# Mutations in a minibinder against a DUF4143 domain-containing protein

The target is a DUF4143 domain-containing protein from Bacteroidota.

Target sequence: MLFKEYLQHGYYPFFQEKGYLLRLQSIVKQTLENDIPTFANMNIATALKLKRLLYIIARSVPFKPNFTKLATLFDMNRNTISDLMCYLEKAGIINQLRAETEGIRLLGKVDKVYLNNTNLAYALSDNTPDIGNVRETFFFSTLRVVCPVTTSEVADFTVGGYTFEMGGKNKSQKRVHDVENAYVVKDDIEYGMRNVIPLWAFGFLY

Starting binder sequence: SRRRRLKRYLIRKFRAYLERRKAVFRKKLRAARGAGISDAEAKRRRQAFGMELLPELLPVFMRVAAI

Modelled complex:
């Protein structure tokens, strides 16, 4: 399967079936209306708010949450918004990118929210999603399964002792060339060089 | 070109190597889960294994490009 085809429809077993996008959208609808409300003991009013939350996230991936503004928008407290995010994550709809924790905190602060995988990015978008966001979604969704992935202060992702910058922006590359164990991950290249790695190669870890 | 075919061959062999490593790990993890390790311990082991593979992956594509 070509990597670009994988980004669009390679995550789900029915990708060759007629109506693939509509079926994927239907599965998401079922998840929001039935599966999550059942395991979270959620009432109908809250389930409708959950659908609105996903719509907001999907339009702005990577979504930088402002929990205070979301709490006000949905007429909920911040803890309830945080719970809804966790339900979406548990159900395999989103992934939350967090900072590393230190001290007594159990979980780091949420920096960005991505859709769980690139197929969802295509299925939930009104238009063709931004390729840069699809690239970040692939990297995060793939590596988080097998590695500890957190946000980076100087680049896009931290994975253990390694720092990864997505895409070849010259200014962003300047910020990482002085960082030990830092790499640039580029789409549309077949092979790497020095600290540049092709995006498709990370699929081998999964 | 012959160089491109060699590069693809070496990448295919490296992928096969990683698949064998992952298969062995997955079998060991299934056995440990059957023996009752926690979900947290299973996750810790999966992440430790991923951190073993990552440094093997990073230099391969540089070495292949130098051919």
């Amino acid at each position: 399967m070509l990597f670009k085809e994988y980004l669009q429809h390679g995550y789900y077993p029915f990708f060759q079936e007629k109506g693939y996008l509509l079926r994927l959208q239907s599965i998401v609808k079922q998840t929001l209306e039935n599966d999550i409300p059942t395991f979270a003991n959620m009432n109908i009013a809250t389930a409708l708010k959950l659908k609105r939350l996903l719509y907001i996230i999907a339009r702005s991936v990577p979504f930088k949450p402002n929990f205070t503004k979301l709490a006000t928008l949905f007429d909920m407290n911040r803890n309830t918004i945080s719970d809804l995010m966790c339900y979406l994550e548990k159900a395999g709809i989103i992934n939350q990118l967090r900072a590393e924790t230190e001290g007594i905190r159990l979980l780091g602060k949420v920096d960005k929210v991505y859709l769980n995988n690139t197929n969802l990015a295509y299925a939930l978008s009104d238009n063709t999603p931004d390729i840069g966001n699809v690239r970040e979604t692939f990297f995060f969704s793939t590596l988080r399964v097998v590695c500890p992935v957190t946000t980076s202060e100087v680049a896009d992702f931290t994975v253990g002792g390694y720092t990864f910058e997505m895409g070849g922006k010259n200014k962003s590359q300047k910020r990482v060339h002085d960082v030990e164990n830092a790499y640039v991950v580029k789409d549309d290249i077949e092979y790497g060089m020095r600290n540049v790695i092709p995006l498709w190669a990370f699929g081998f870890l999964y | 070109s012959r160089r491109r075919r060699l590069k693809r061959y070496l990448i295919r062999k490296f992928r096969a190597y990683l698949e064998r490593r992952k298969a062995v790990f997955r079998k060991k993890l299934r056995a440990a889960r059957g023996a009752g390790i926690s979900d947290a311990e299973a996750k810790r082991r999966r992440q430790a294994f991923g951190m073993e593979l990552l440094p093997e992956l990073l230099p391969v594509f540089m070495r292949v490009a130098a051919i």

All structures here are predictions, and every effect on binding is computed from the modelled interface rather than measured.

## Round 1: Leu57→Ile + Phe61→Tyr

With Leu57→Ile + Phe61→Tyr, both in the binder's second helix, predicted affinity falls sharply from that of the starting design. Leu57 lies against target Ala201, Phe202, Phe204 and Leu205, whereas isoleucine reaches only Leu205. Tyr61 keeps the phenylalanine's target partners, Pro198, Trp200, Ala201 and Phe204. The lost packing suggests that β-branched isoleucine fits poorly, although the added hydroxyl at 61 may also contribute.

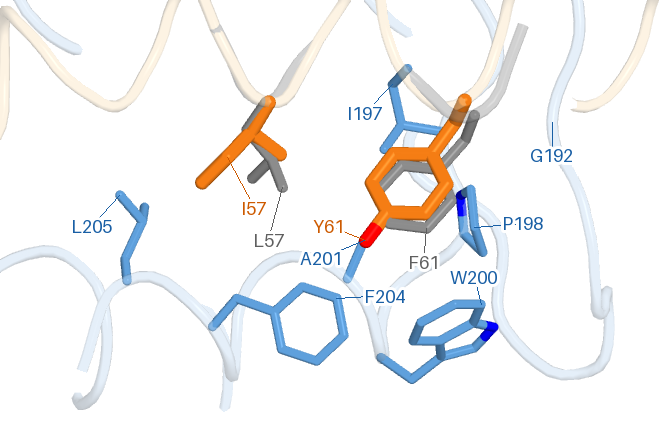
Leu57→Ile + Phe61→Tyr near target Pro198, Trp200, Ala201, Phe204 and Leu205, with old side chains gray, new ones orange and target residues blue. These views use one predicted model apiece and draw its polar contacts as dashes; only those that persist from model to model count as bonds in the text.

## Round 2: Arg26→Tyr

Arg26→Tyr, in the first helix, leaves predicted affinity about level. The arginine's hydrogen bond to the backbone of target Tyr206 gives way to a glancing contact with target Val146, so that bond appears dispensable. The starting design remains the running best.

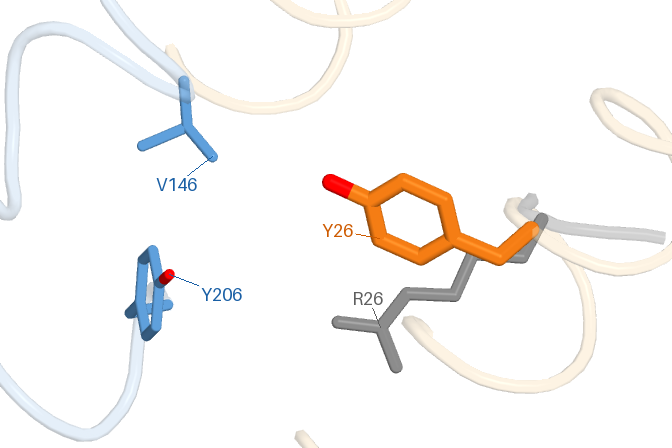
Arg26→Tyr beside target Val146 and Tyr206.

## Round 3: Lys7→Met + Gly50→Glu

The predicted effect of Lys7→Met + Gly50→Glu is strongly negative. In the running best, Lys7 of the first helix rests on target Tyr191, and Gly50 of the second grazes target Val146 and Cys147. The variant cannot be placed reliably on the target, and this round alone does not separate the two mutations.

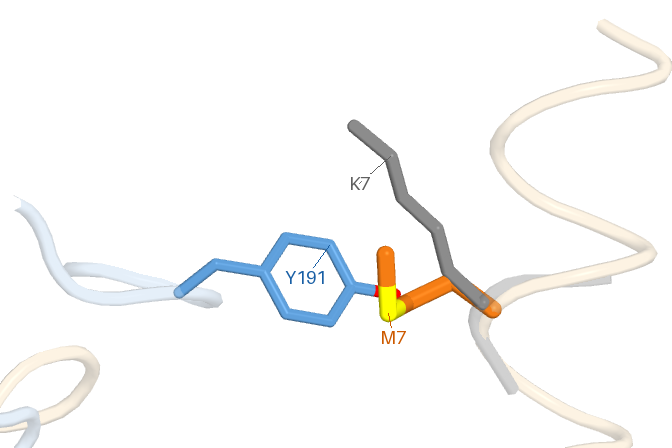
Lys7→Met near target Tyr191, with the variant superimposed on the earlier pose.

## Round 4: Lys7→Leu + Lys22→Phe

Lys7→Leu + Lys22→Phe scores far below the running best. Of these first-helix lysines, Lys7 contacts target Tyr191, while Lys22 hydrogen-bonds to the backbone of target Phe204 and Tyr206. A phenylalanine side chain cannot donate such bonds, a plausible cause, but the variant's binding geometry is too uncertain to show new contacts.

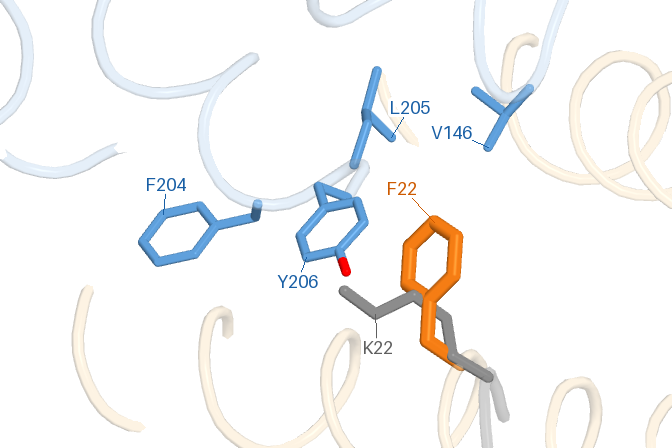
Lys22→Phe with target Val146, Phe204, Leu205 and Tyr206.

## Round 5: Ile11→Phe

Ile11→Phe makes predicted affinity fall. From the first helix, isoleucine nestles against target Trp200 and Phe204, whereas phenylalanine meets target Tyr191 instead, and binder Val64 loses its own contact with that tyrosine. The larger ring seems unable to occupy the space that suits isoleucine.

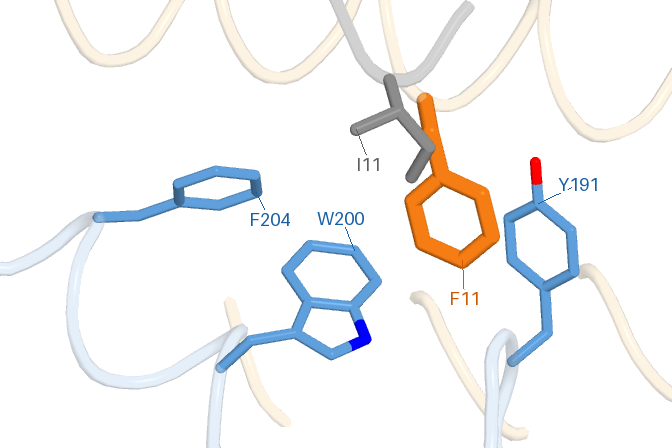
Ile11→Phe among target Tyr191, Trp200 and Phe204.

## Round 6: Arg8→Leu + Leu54→Phe

For Arg8→Leu + Leu54→Phe, the predicted effect is large and negative. Arg8 in the first helix forms a salt bridge with target Glu190, and Leu54 in the second sits against target Val159, Tyr162 and Phe164. No dependable complex emerges for the variant. Losing the charge pair, crowding the hydrophobic patch, or both could be responsible.

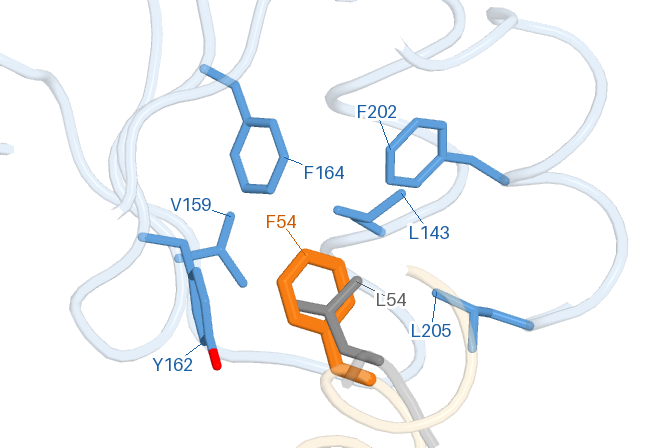
Leu54→Phe with target Val159, Tyr162, Phe164, Phe202 and Leu205.

## Round 7: Ile11→Arg + Leu58→Phe

Ile11→Arg + Leu58→Phe scores below the running best. Arg11 gains a salt bridge to target Glu190 and still touches Trp200, but, like Phe11 earlier, loses target Phe204. In the second helix, Phe58 retains target Tyr162, Phe164, Tyr183 and Ile197 while giving up Phe202, which binder Leu54 now reaches. The new charge pair apparently does not offset the altered hydrophobic packing, though neither mutation is isolated.

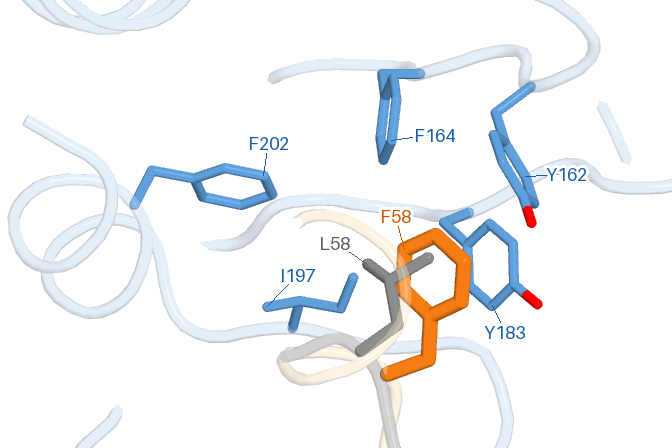
Leu58→Phe against target Tyr162, Phe164, Tyr183, Ile197 and Phe202.

## Round 8: Arg15→Met + Leu54→Tyr

After Arg15→Met + Leu54→Tyr, predicted affinity falls steeply. Arg15 of the first helix originally lies along target Phe204, and Leu54 occupies the target patch of Val159, Tyr162 and Phe164. The variant has no trustworthy placement, so its contacts cannot explain the result, but it shares an aromatic residue at binder position 54 with round 6.

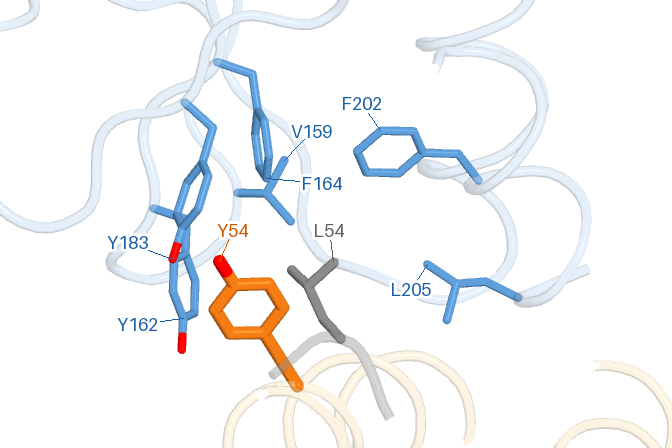
Leu54→Tyr overlaid on the earlier pose, near target Val159, Tyr162, Phe164 and Tyr183.

## Round 9: Lys22→Met

Lys22→Met alone has a strongly negative predicted effect. Methionine resembles lysine in length but lacks the ammonium group that bonds to the backbone of target Phe204 and Tyr206, and the binder's position becomes uncertain. Together with round 4, this suggests a polar anchor that a hydrophobic side chain cannot replace.

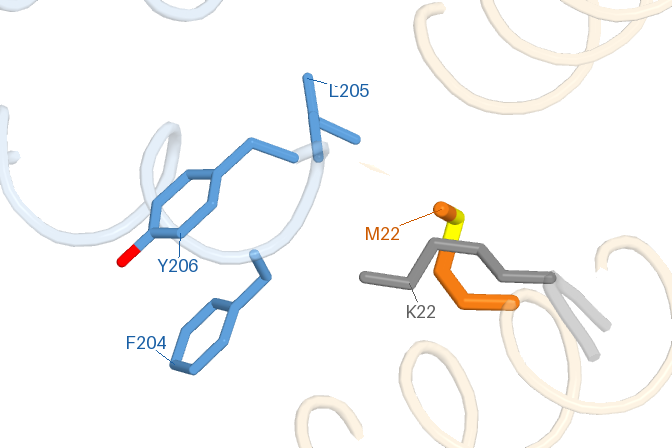
Lys22→Met beside target Phe204, Leu205 and Tyr206.

## Round 10: Gly50→Glu

On its own, Gly50→Glu scores far below the running best. Glycine only brushes target Val146 and Cys147, yet glutamate leaves the complex without a reliable arrangement. The helix probably passes too close to the target to admit a long, charged side chain. This mutation is enough to account for round 3, leaving the effect of Lys7→Met unknown.

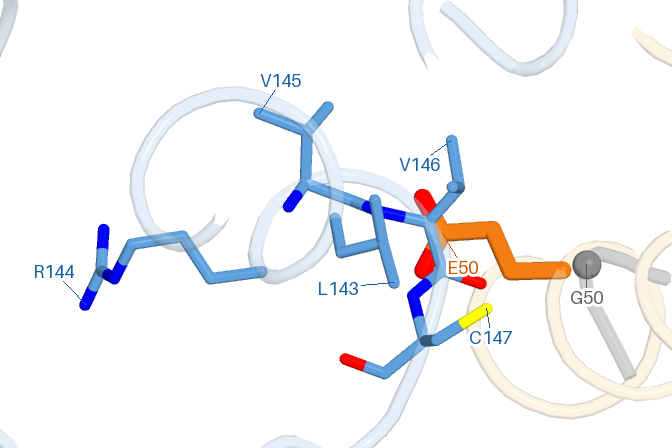
Gly50→Glu superimposed on the earlier pose, alongside target Leu143 through Cys147.

## Round 11: Leu53→Ala + Phe61→Tyr

Leu53→Ala + Phe61→Tyr brings a large fall in predicted affinity. Leu53 in the second helix touches target Leu205, and Phe61 covers target Pro198, Trp200, Ala201 and Phe204; the variant's contacts are unresolved. Alanine removes nonpolar surface, while tyrosine may bury a hydroxyl unfavorably. Both designs carrying Tyr61 fare badly, but each has a second mutation.

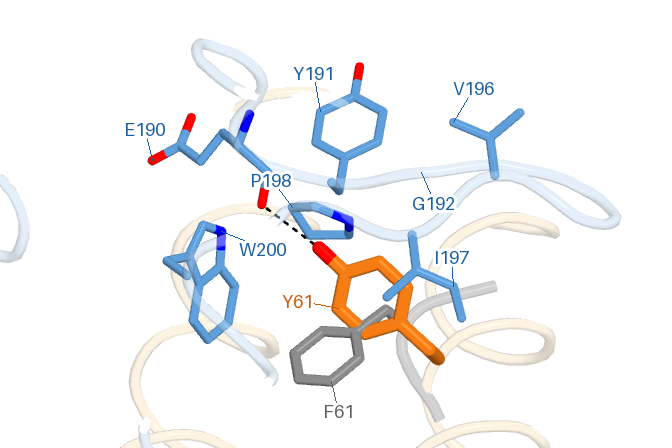
Phe61→Tyr near target Tyr191, Gly192, Ile197, Pro198 and Trp200.

## Round 12: Leu54→Tyr

The predicted effect of Leu54→Tyr alone is severely negative. Leucine's fit against target Val159, Tyr162 and Phe164 gives way to an ill-defined complex, which suffices to explain round 8. Since the Phe54 design also fares badly, ring bulk is a likelier shared cause than the hydroxyl. The starting design is still the running best.

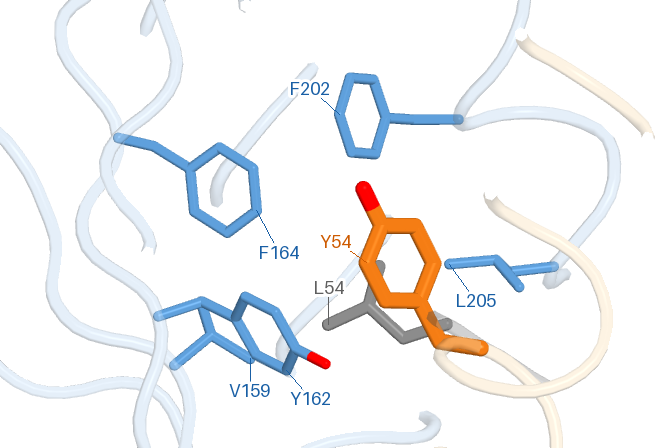
Leu54→Tyr laid over the earlier pose, with target Val159, Tyr162, Phe164, Phe202 and Leu205.

## Round 13: Glu52→Lys + Phe61→Met

With Glu52→Lys + Phe61→Met, predicted affinity rises, and the variant becomes the running best. Met61 keeps target Pro198, Trp200 and Ala201 and exchanges Phe204 for Ile197. Binder Leu54 also gains target Phe202 and binder Ala65 gains target Gly192, while binder Met51 loses target Gly160. Flexible methionine may let the second helix settle more closely. Position 52 on that helix has no persistent target contact with either residue, but a contribution from its charge reversal cannot be excluded.

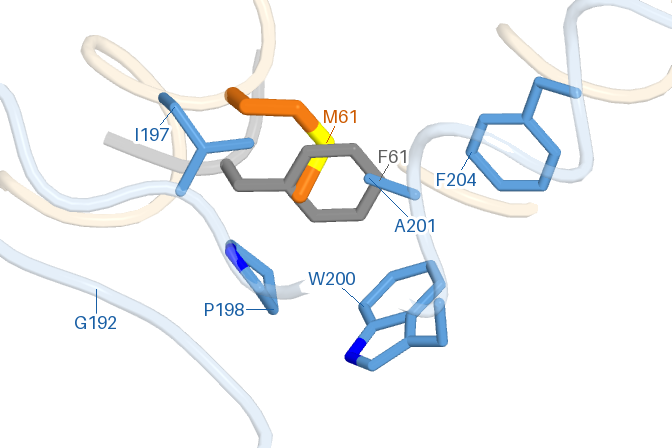
Phe61→Met among target Ile197, Pro198, Trp200, Ala201 and Phe204.

## Round 14: Phe14→Gln + Arg15→Met

Phe14→Gln + Arg15→Met scores far below the new running best. Both first-helix residues originally contact target Phe204; Met15 still does, but polar Gln14 does not. Binder Ile11 also loses target Trp200 and Phe204, and binder Lys7 loses target Tyr191. The first helix appears to loosen, although the blame cannot be assigned to one mutation.

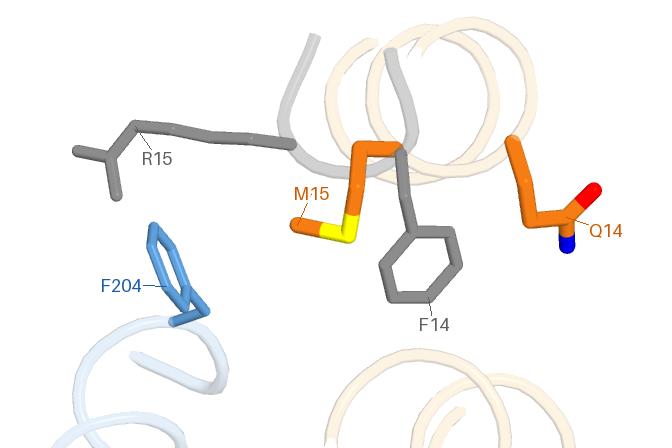
Phe14→Gln + Arg15→Met around target Phe204.

## Round 15: Lys7→Phe

Lys7→Phe has a negative predicted effect. The ring keeps lysine's contact with target Tyr191 and adds target Trp200, while binder Val64 loses Tyr191. Competition for that tyrosine is possible, but with other contacts gained, the packing offers no clear explanation.

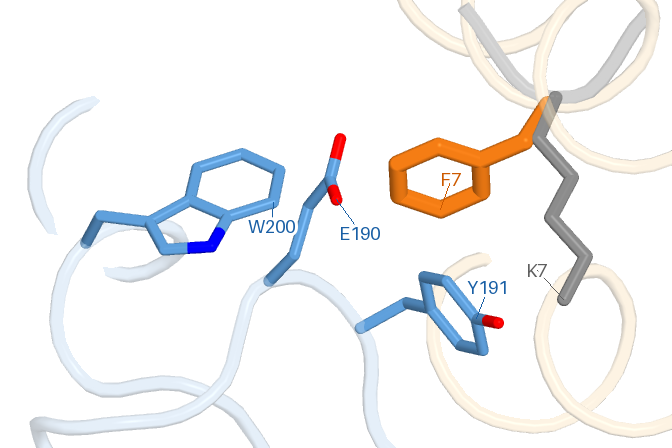
Lys7→Phe beside target Glu190, Tyr191 and Trp200.

## Round 16: Pro55→Ala

Pro55→Ala scores above the running best and is carried forward with Lys52 and Met61. Proline presses on target Tyr162, which alanine only skims. Nearby, binder Met51 regains target Gly160 and binder Leu54 takes over target Leu205 from binder Leu53, while binder Gln47 loses target Val146. Proline lacks the amide hydrogen needed for helical hydrogen bonding, so alanine may help by regularizing the second helix and repositioning its neighbors.

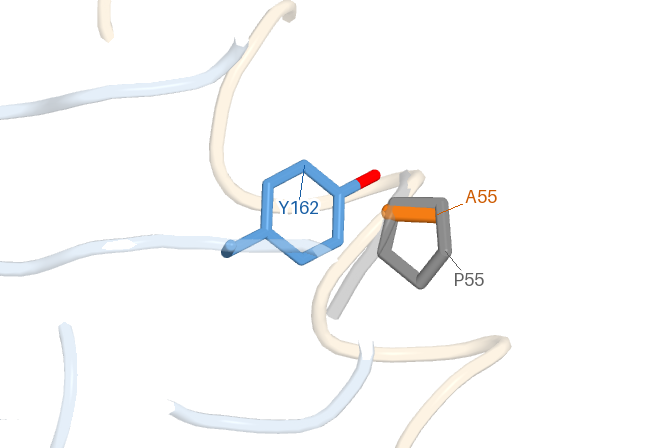
Pro55→Ala next to target Tyr162.

## Round 17: Phe14→Leu

With Phe14→Leu, predicted affinity is essentially unchanged, and the mutation is not kept. Phe14 now touches target Phe204 only lightly. Leucine makes fuller contact, while binder Leu57 loses target Ala201. An aromatic ring therefore seems unnecessary at this position.

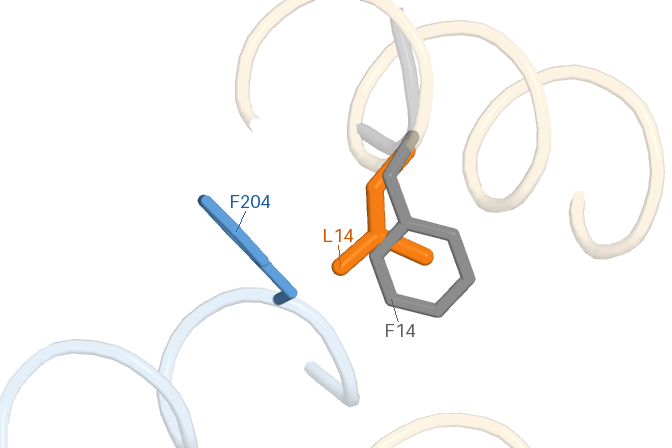
Phe14→Leu next to target Phe204.

## Glu52→Lys + Pro55→Ala + Phe61→Met

The best design overall carries these three mutations and scores far above the starting design, with a confidently predicted interface.

Final binder sequence: SRRRRLKRYLIRKFRAYLERRKAVFRKKLRAARGAGISDAEAKRRRQAFGMKLLAELLPVMMRVAAI

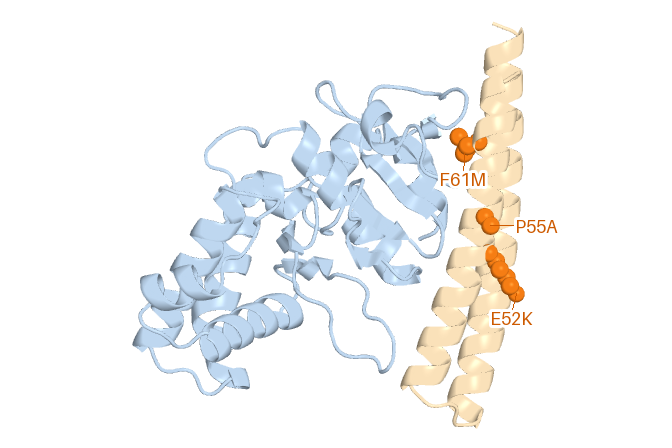
The final complex, with the target pale blue, the binder pale orange and binder Lys52, Ala55 and Met61 as orange spheres.

The predictions favor a nonpolar, non-aromatic face on the binder's second helix. Met51, Leu54 and Leu58 cover the target surface around Val159, Tyr162 and Phe164, while binder Leu57 and Met61 meet the target stretch from Ile197 to Leu205. Glycine is favored over glutamate at binder position 50, and alanine over proline at 55. The support for Met61 comes only in combination with Lys52.

On the first helix, the predictions favor Lys22 as a hydrogen-bond donor to the target backbone and Ile11 against target Trp200 and Phe204. Binder Arg15 and Leu18 also flank that phenylalanine, while binder Lys7 and Arg8 engage target Tyr191 and Glu190, respectively. Binder position 14 tolerates leucine, and 26 tolerates tyrosine.

The clearest changes to avoid in the binder are removal of the donor at 22, glutamate at 50, tyrosine at 54 and phenylalanine at 7 or 11. Gln14, Phe54, Ile57, Phe58 and Tyr61 are suspect only from paired mutations. Although the target site is rich in aromatic rings, no design that adds one to the binder raises predicted affinity.